Mutating a minibinder against single-stranded DNA-binding protein

The binder covered a mixed surface on its target, single-stranded DNA-binding protein: a helix bearing tryptophans and basic side chains, the strands beside it, and a C-terminal tail rich in acidic and hydrophobic residues. The binder, a minibinder of 82 residues, met this surface with its first and second helices.

Target sequence: MNNVSLTGRLTREPELRYGGQDNSTAITRFTLAVDDGKDTDFINIKCFGRTAEWAQKWLSKGSRAEVTGKIKTGSYESQRTGSKVYYTEVVANSVGFGESKAEAEARGQQLPESDGFMNIPEGADEELPFN

Starting binder sequence: SDEERYAETKMMYEQTLNVYNQARRMYRFFRRRLRMYKRELKKNPGSPKLRRRIRRIRRILRFTEEDLEDMGPELVRLAPLL

In silico complex, binder last:
Amino acid sequence: MNNVSLTGRLTREPELRYGGQDNSTAITRFTLAVDDGKDTDFINIKCFGRTAEWAQKWLSKGSRAEVTGKIKTGSYESQRTGSKVYYTEVVANSVGFGESKAEAEARGQQLPESDGFMNIPEGADEELPFN
Amino acid sequence: SDEERYAETKMMYEQTLNVYNQARRMYRFFRRRLRMYKRELKKNPGSPKLRRRIRRIRRILRFTEEDLEDMGPELVRLAPLL
Repeated sequence: MNNVSLTGRLTREPELRYGGQDNSTAITRFTLAVDDGKDTDFINIKCFGRTAEWAQKWLSKGSRAEVTGKIKTGSYESQRTGSKVYYTEVVANSVGFGESKAEAEARGQQLPESDGFMNIPEGADEELPFN
Repeated sequence: SDEERYAETKMMYEQTLNVYNQARRMYRFFRRRLRMYKRELKKNPGSPKLRRRIRRIRRILRFTEEDLEDMGPELVRLAPLL
């Protein structure tokens, strides 16, 4: 099983590019700052396709995001130095708005809206990438 | 191969469905917020703050509707291939 769930804030604007064989596949990258109460971990996220387009459209620097995916490792040869560069990243299966601790606690004290409604945080309209 | 094409189609369908369902949840959430703020605006019709919030939510809803309109037909097209 290779599965990870993360909630954190984007450290900068998500970076979208198109790649693949015909430059038709959206690829979005961003870094999540994930707190564990003691330290902050900086986790690189890569998204493909519609997930990538969603992330670039709806997330920005400072956005709280929830990511599920799998850990991927690899390496490439640096054109500048000729040395191998090793990396670890999370390839996202899903990306969504992250809920603050206070918002999660408030939701837990009230019954959620019917229909399995995903909890979009209060003030989410303030954090979106458009005005 | 046929196996590779099926796997690619299944992955595309599942990813699109996930993002589509997220857009549906966003749409329902912001529709409820819009109704709430419209009720509040009736109580305070001159509030610039409420008017700005309503404008923002209407913009969010338009973007979300566009996403649903884009993805819905794609899901209908892909489902029979699985």

All structures were predicted, and each outcome came from comparing computed interface scores rather than from measurement. Every mutation was made in the binder, and each mutant was compared with the parent, the best design up to that point.

Mutant 1 combined N18R in the first helix with I57L and E74D in the second. The old residues only grazed target N93, D125 and R50, respectively. The mutant was superior by the score and became the parent. R18 hydrogen-bonded to target N93, including its backbone, L57 packed against target D125, and D74 formed a salt bridge with target R50. Firming up these marginal contacts probably helped, though no single mutation could be credited.

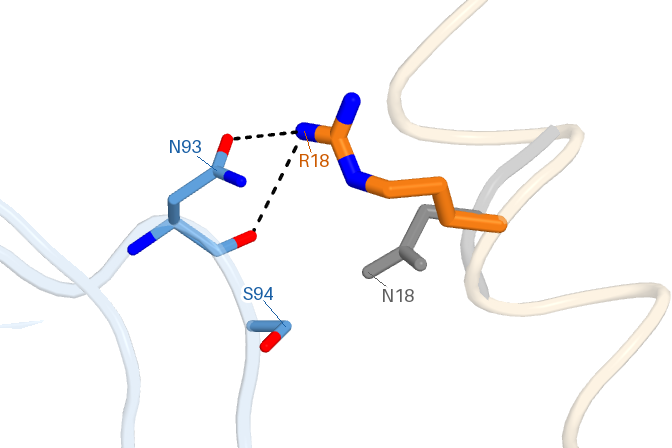
N18R beside target N93 and S94, with the old side chain gray, the new one orange and target residues blue. In every panel, a dashed line is a polar contact in that particular model; a bond that most other predictions lack is treated as absent in the text.

Mutant 2 carried Q15D, R18E and Q22L, all in the first helix. Q15 had hydrogen-bonded to target T51 and the backbone of F48 and R50, R18 to target N93, and Q22 to target W54 and the V95 backbone. The mutant was far inferior by the score and was dropped. The model could not place it reliably. Disturbing so many polar anchors together may have been too much, but the responsible mutation was unknown.

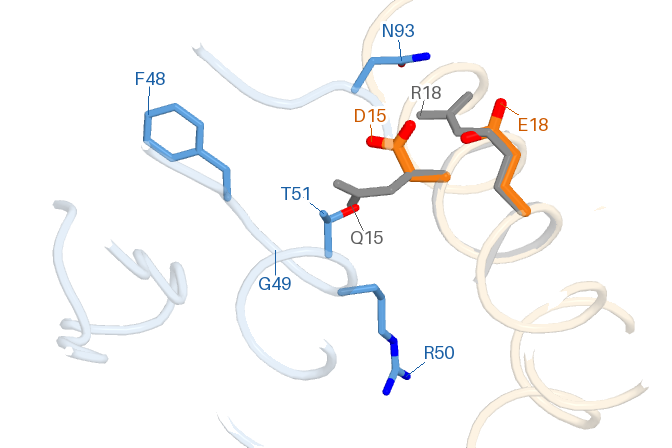
Q15D and R18E laid onto the parent's pose, near target F48, G49, R50, T51 and N93.

Mutant 3 brought together R25N, F29L and D70Y. R25 had rested on F117 and F29 on I120, both in the target's tail, while D70 had paired with target R50. The modelled interaction became much weaker, and the parent stayed. No dependable pose emerged. Tyrosine could not supply the charge that complemented target R50, which was one possible cause alongside the changes facing the tail.

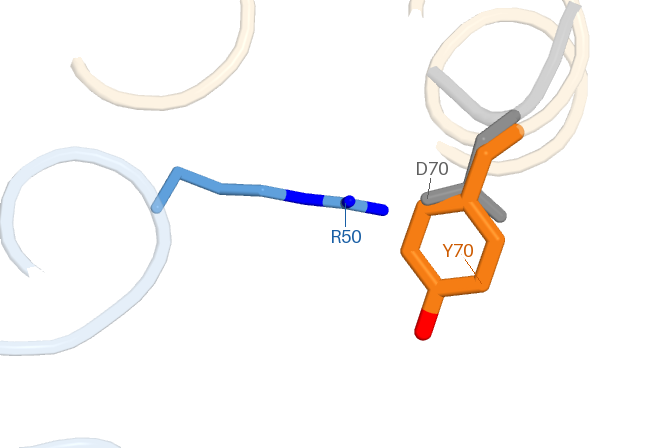
D70Y laid onto the parent's pose, with target R50.

Mutant 4 contained Q15D, F29V and R53K. Q15 had bonded to the start of the target helix, F29 had packed on target I120, and R53 had formed a salt bridge with target E126. The modelled interaction grew stronger, and all three mutations were carried forward. V29 and K53 kept their predecessors' contacts, while D15 hydrogen-bonded to the backbone of target R50 and T51 and to the T51 side chain. Aspartate suits the exposed backbone amides at a helix's N-terminus, a plausible but unisolated source of the gain. Its presence here also showed that Q15D did not by itself doom mutant 2.

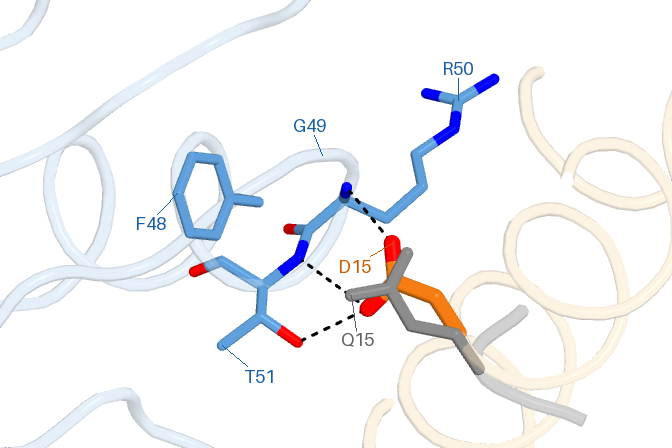
Q15D next to target F48, G49, R50 and T51.

Mutant 5 introduced Q22F, R33H and M71Y. Q22 had touched target W54, M118 and the V95 backbone. R33 had bonded to the target backbone from I120 to E122 and paired with D125, and M71 had lain against target R50. By the score this mutant was far inferior, and it was set aside. Its placement was uncertain. Histidine, shorter and mostly uncharged, may have failed to hold the acidic tail, but the other mutations could also have contributed.

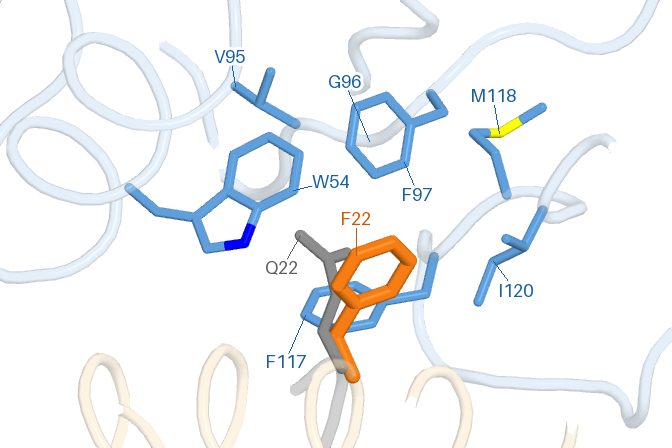
Q22F among target W54, V95, G96, F97, F117, M118 and I120.

Mutant 6 had V19Y, R33K and Y37E, all in the first helix. V19 had packed on target R50, T51 and W54, R33 had held the target's tail, and Y37 had only brushed target D125. The modelled interaction weakened sharply, so none was kept. Y19 added a hydrogen bond to target T51, but binder D15 lost its bonds to the target backbone, perhaps crowded by the new ring. K33 kept the salt bridge to target D125 without arginine's backbone bonds, and E37 made no lasting contact.

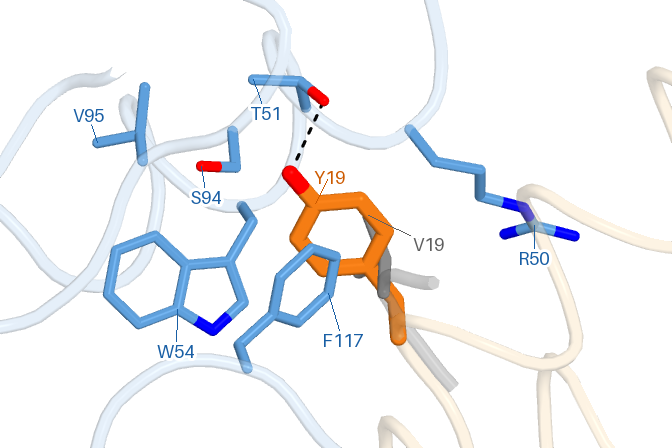
V19Y with target R50, T51, W54, S94, V95 and F117.

Mutant 7 was D15E alone, at the residue bonded to the backbone of target R50 and T51. It proved far inferior by the score, and aspartate was retained. E15 still hydrogen-bonded to target T51 but no longer reached those backbone groups. With the charge unchanged, the extra methylene had probably carried the carboxylate out of position.

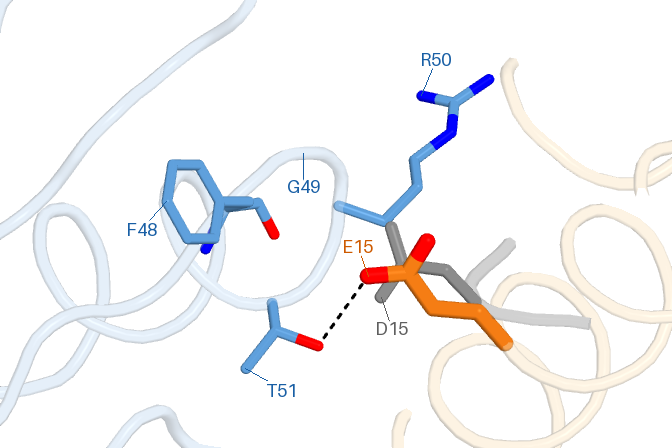
D15E beside target F48, G49, R50 and T51.

Mutant 8 combined Q22W, R33Y and R56Y. Q22 had sat against target W54 and M118. R33 had gripped the target's tail from the first helix, and R56 from the second, bonding to the backbone of target D125, L128 and F130. The modelled interaction was much weaker, and the parent stood. No trustworthy pose was found. Removing both arginines from an acidic segment seemed a likely cause, although the bulk of W22 could not be excluded.

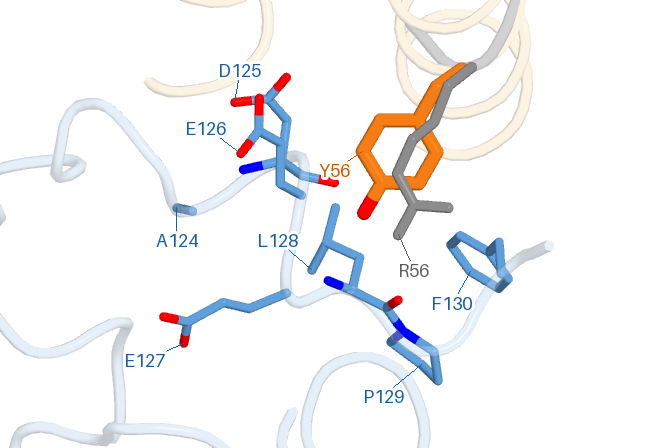
R56Y laid onto the parent's pose, along target residues A124 to F130.

Mutant 9 made the single change L57N, where leucine had packed on target D125. The score was essentially level, and the parent kept L57. N57 hydrogen-bonded to target D125, while binder R28 and R33 lost their salt bridges and R25 left target F117. The gain and losses may have cancelled, and the position appeared to accept either polar or nonpolar chemistry.

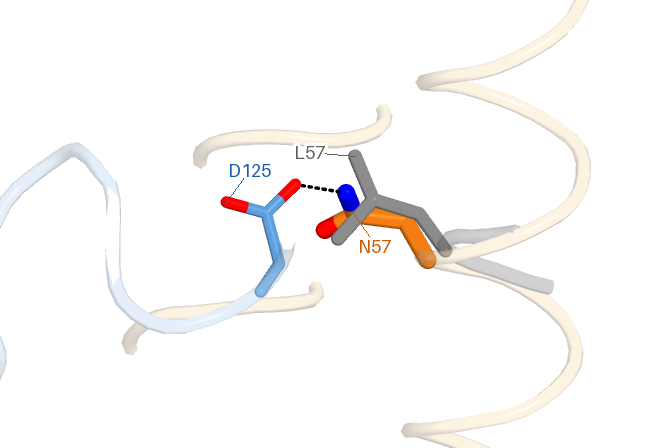
L57N next to target D125.

Mutant 10 carried R56Q, I60A and M71E in the second helix. R56 had bonded to the backbone of the target's tail, I60 had packed among target W58, D125, L128 and F130, and M71 had touched target R50. The mutant came out far inferior by the score and was discarded. Q56 scarcely reached the tail, and A60 retained only target W58. E71 gained a salt bridge to target R50 but sat near the like charge of target E53. The shortened side chains probably loosened the tail by more than that bridge could offset.

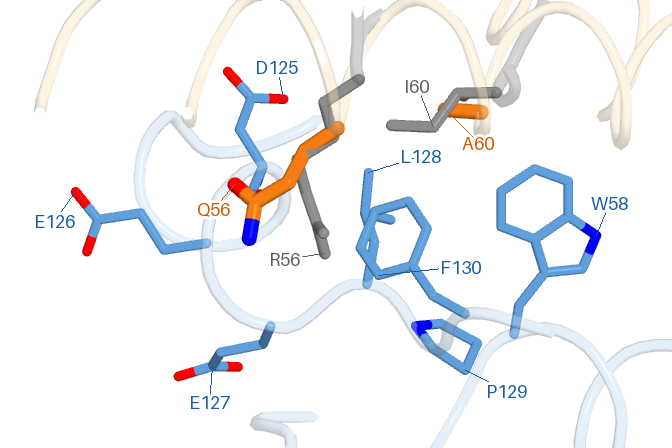
R56Q and I60A with target W58 and residues D125 to F130.

Mutant 11 was M26K, at a first-helix methionine nestled among target W54, W58, F97 and I120. The modelled interaction became far weaker, and M26 stayed. The model found no convincing arrangement for the complex. Lysine is similarly long and flexible, so the likely problem was placing its charge in a hydrophobic cluster.

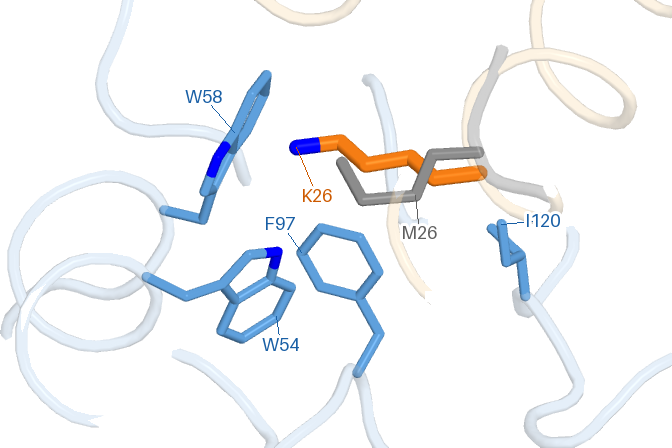
M26K laid onto the parent's pose, among target W54, W58, F97 and I120.

Mutant 12 tested D15N, replacing the aspartate that capped the target helix at R50 and T51. It was inferior by the score and was not adopted. N15 preserved the hydrogen bonds, though it no longer packed on target R50. Together with D15E, this suggested that a short side chain provided the geometry and a negative charge reinforced it.

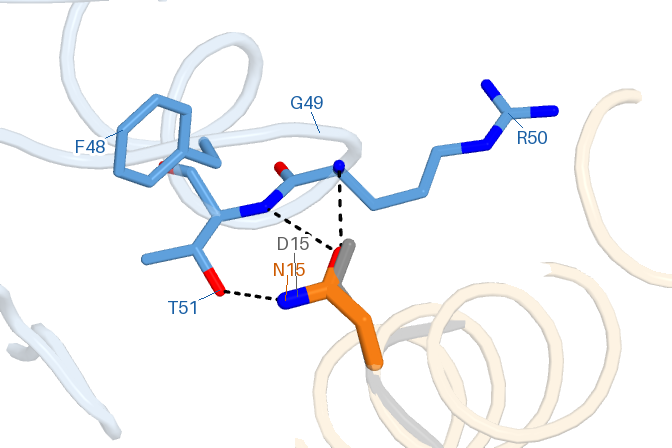
D15N beside target F48, G49, R50 and T51.

Mutant 13 joined D15N with R25M and M26Y. D15 had capped the target helix, R25 had contacted target F117 and M118, and M26 had filled the hydrophobic cluster. The modelled interaction weakened, leaving the parent in place. The pose shifted. N15 kept its hydrogen bonds, M25 had no consistent partner, and Y26 packed on target W54 and F97 and bonded to the F97 backbone, but missed W58 and I120. Since D15N was inferior alone, the other mutations could not be judged separately.

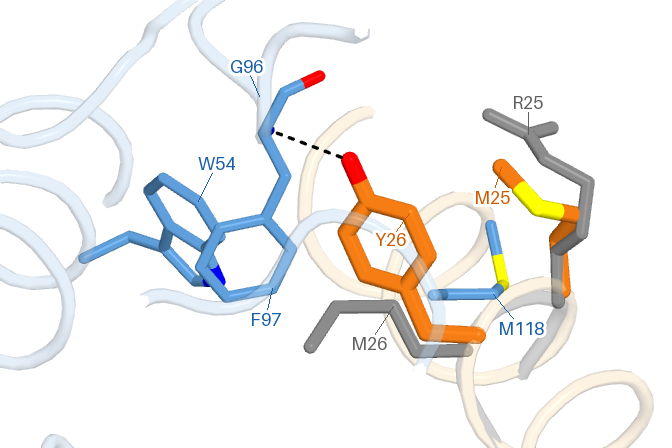
M26Y and R25M, with the old binder laid onto the new pose, near target W54, G96, F97 and M118.

Mutant 14 was Q22Y alone. The glutamine had packed on target W54 and M118 and bonded to the V95 backbone. The modelled interaction strengthened, and this mutant became the parent. Y22 packed on target W54, G96, F97, M118 and I120 and hydrogen-bonded to the backbone of F97 and N119. Its ring apparently filled the space between the target's helix, strand and tail while keeping a polar anchor. Leucine, phenylalanine and tryptophan had appeared here only alongside other mutations, so the need for the hydroxyl remained unproven.

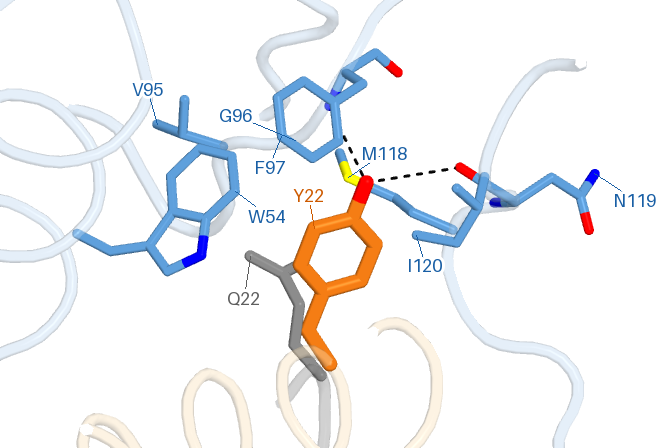
Q22Y among target W54, V95, G96, F97, M118, N119 and I120.

Mutant 15 made the change F63M in the second helix, where phenylalanine had packed on target K57, W58 and F130. The result was far inferior by the score, and F63 was kept. The mutant could not be positioned with confidence. Methionine is also hydrophobic, so the site probably depended on a broad, rigid ring against the target's aromatics.

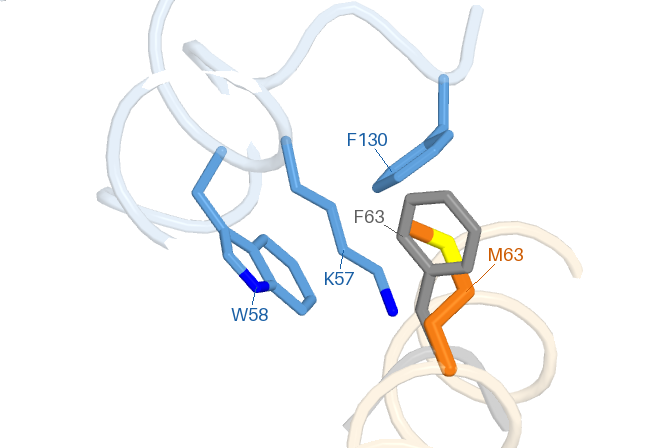
F63M laid onto the parent's pose, with target K57, W58 and F130.

Mutant 16 was M12E, at a first-helix residue with no stable target contact. The modelled interaction was about unchanged, and the parent was retained. E12 found no partner either, which suggested that the position lay outside the interface.

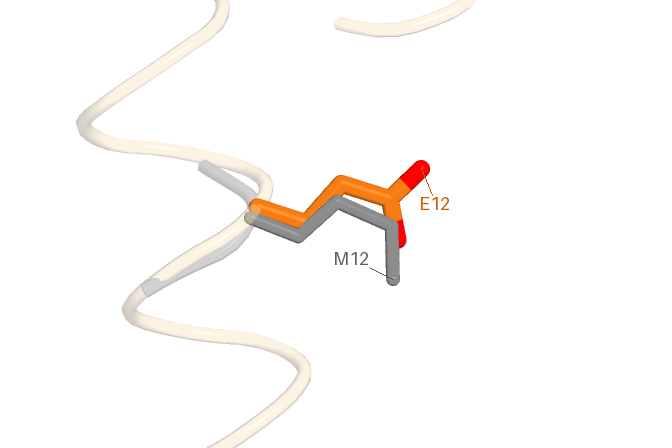
M12E, with no target residue near enough to be drawn.

The best design was mutant 14, carrying Q15D, N18R, Q22Y, F29V, R53K, I57L and E74D. It was far superior to the starting binder by the score, and its interface was predicted with confidence.

Final binder sequence: SDEERYAETKMMYEDTLRVYNYARRMYRVFRRRLRMYKRELKKNPGSPKLRRKIRRLRRILRFTEEDLEDMGPDLVRLAPLL

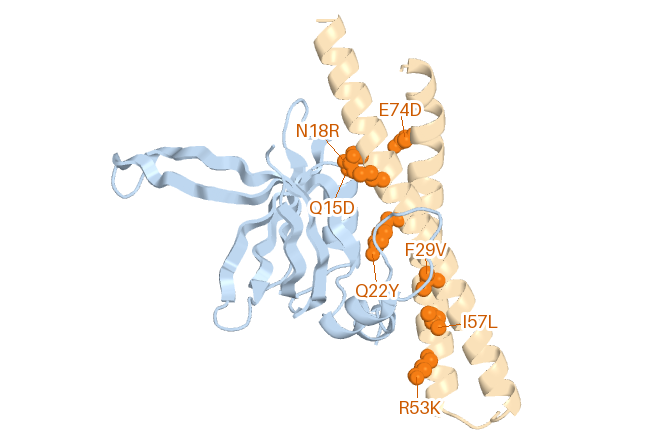
The final complex, with the target pale blue, the binder pale orange and side chains differing from the start as orange spheres.

The predictions favored a hydrophobic centre held by well-placed polar anchors. Single mutations gave the clearest evidence. Binder position 15 needed a short, acidic side chain at the start of the target helix, and position 22 did better with tyrosine than glutamine. An uncharged, hydrophobic M26 and an aromatic F63 suited the surface around target W54, W58, F97 and F130.

Contacts and combined mutants gave less direct support for a compact V19, a bulky hydrophobic I60, R18 at target N93, and basic residues at binder positions 33, 53 and 56 along the acidic tail. Binder E66, D67, D70 and D74 complemented target K57 and R50, while positions 12 and 57 tolerated the changes tried. The predictions argued against lengthening or neutralizing D15, putting charge at position 26, removing the ring at 63 and, more tentatively, replacing the arginines that held the target's tail.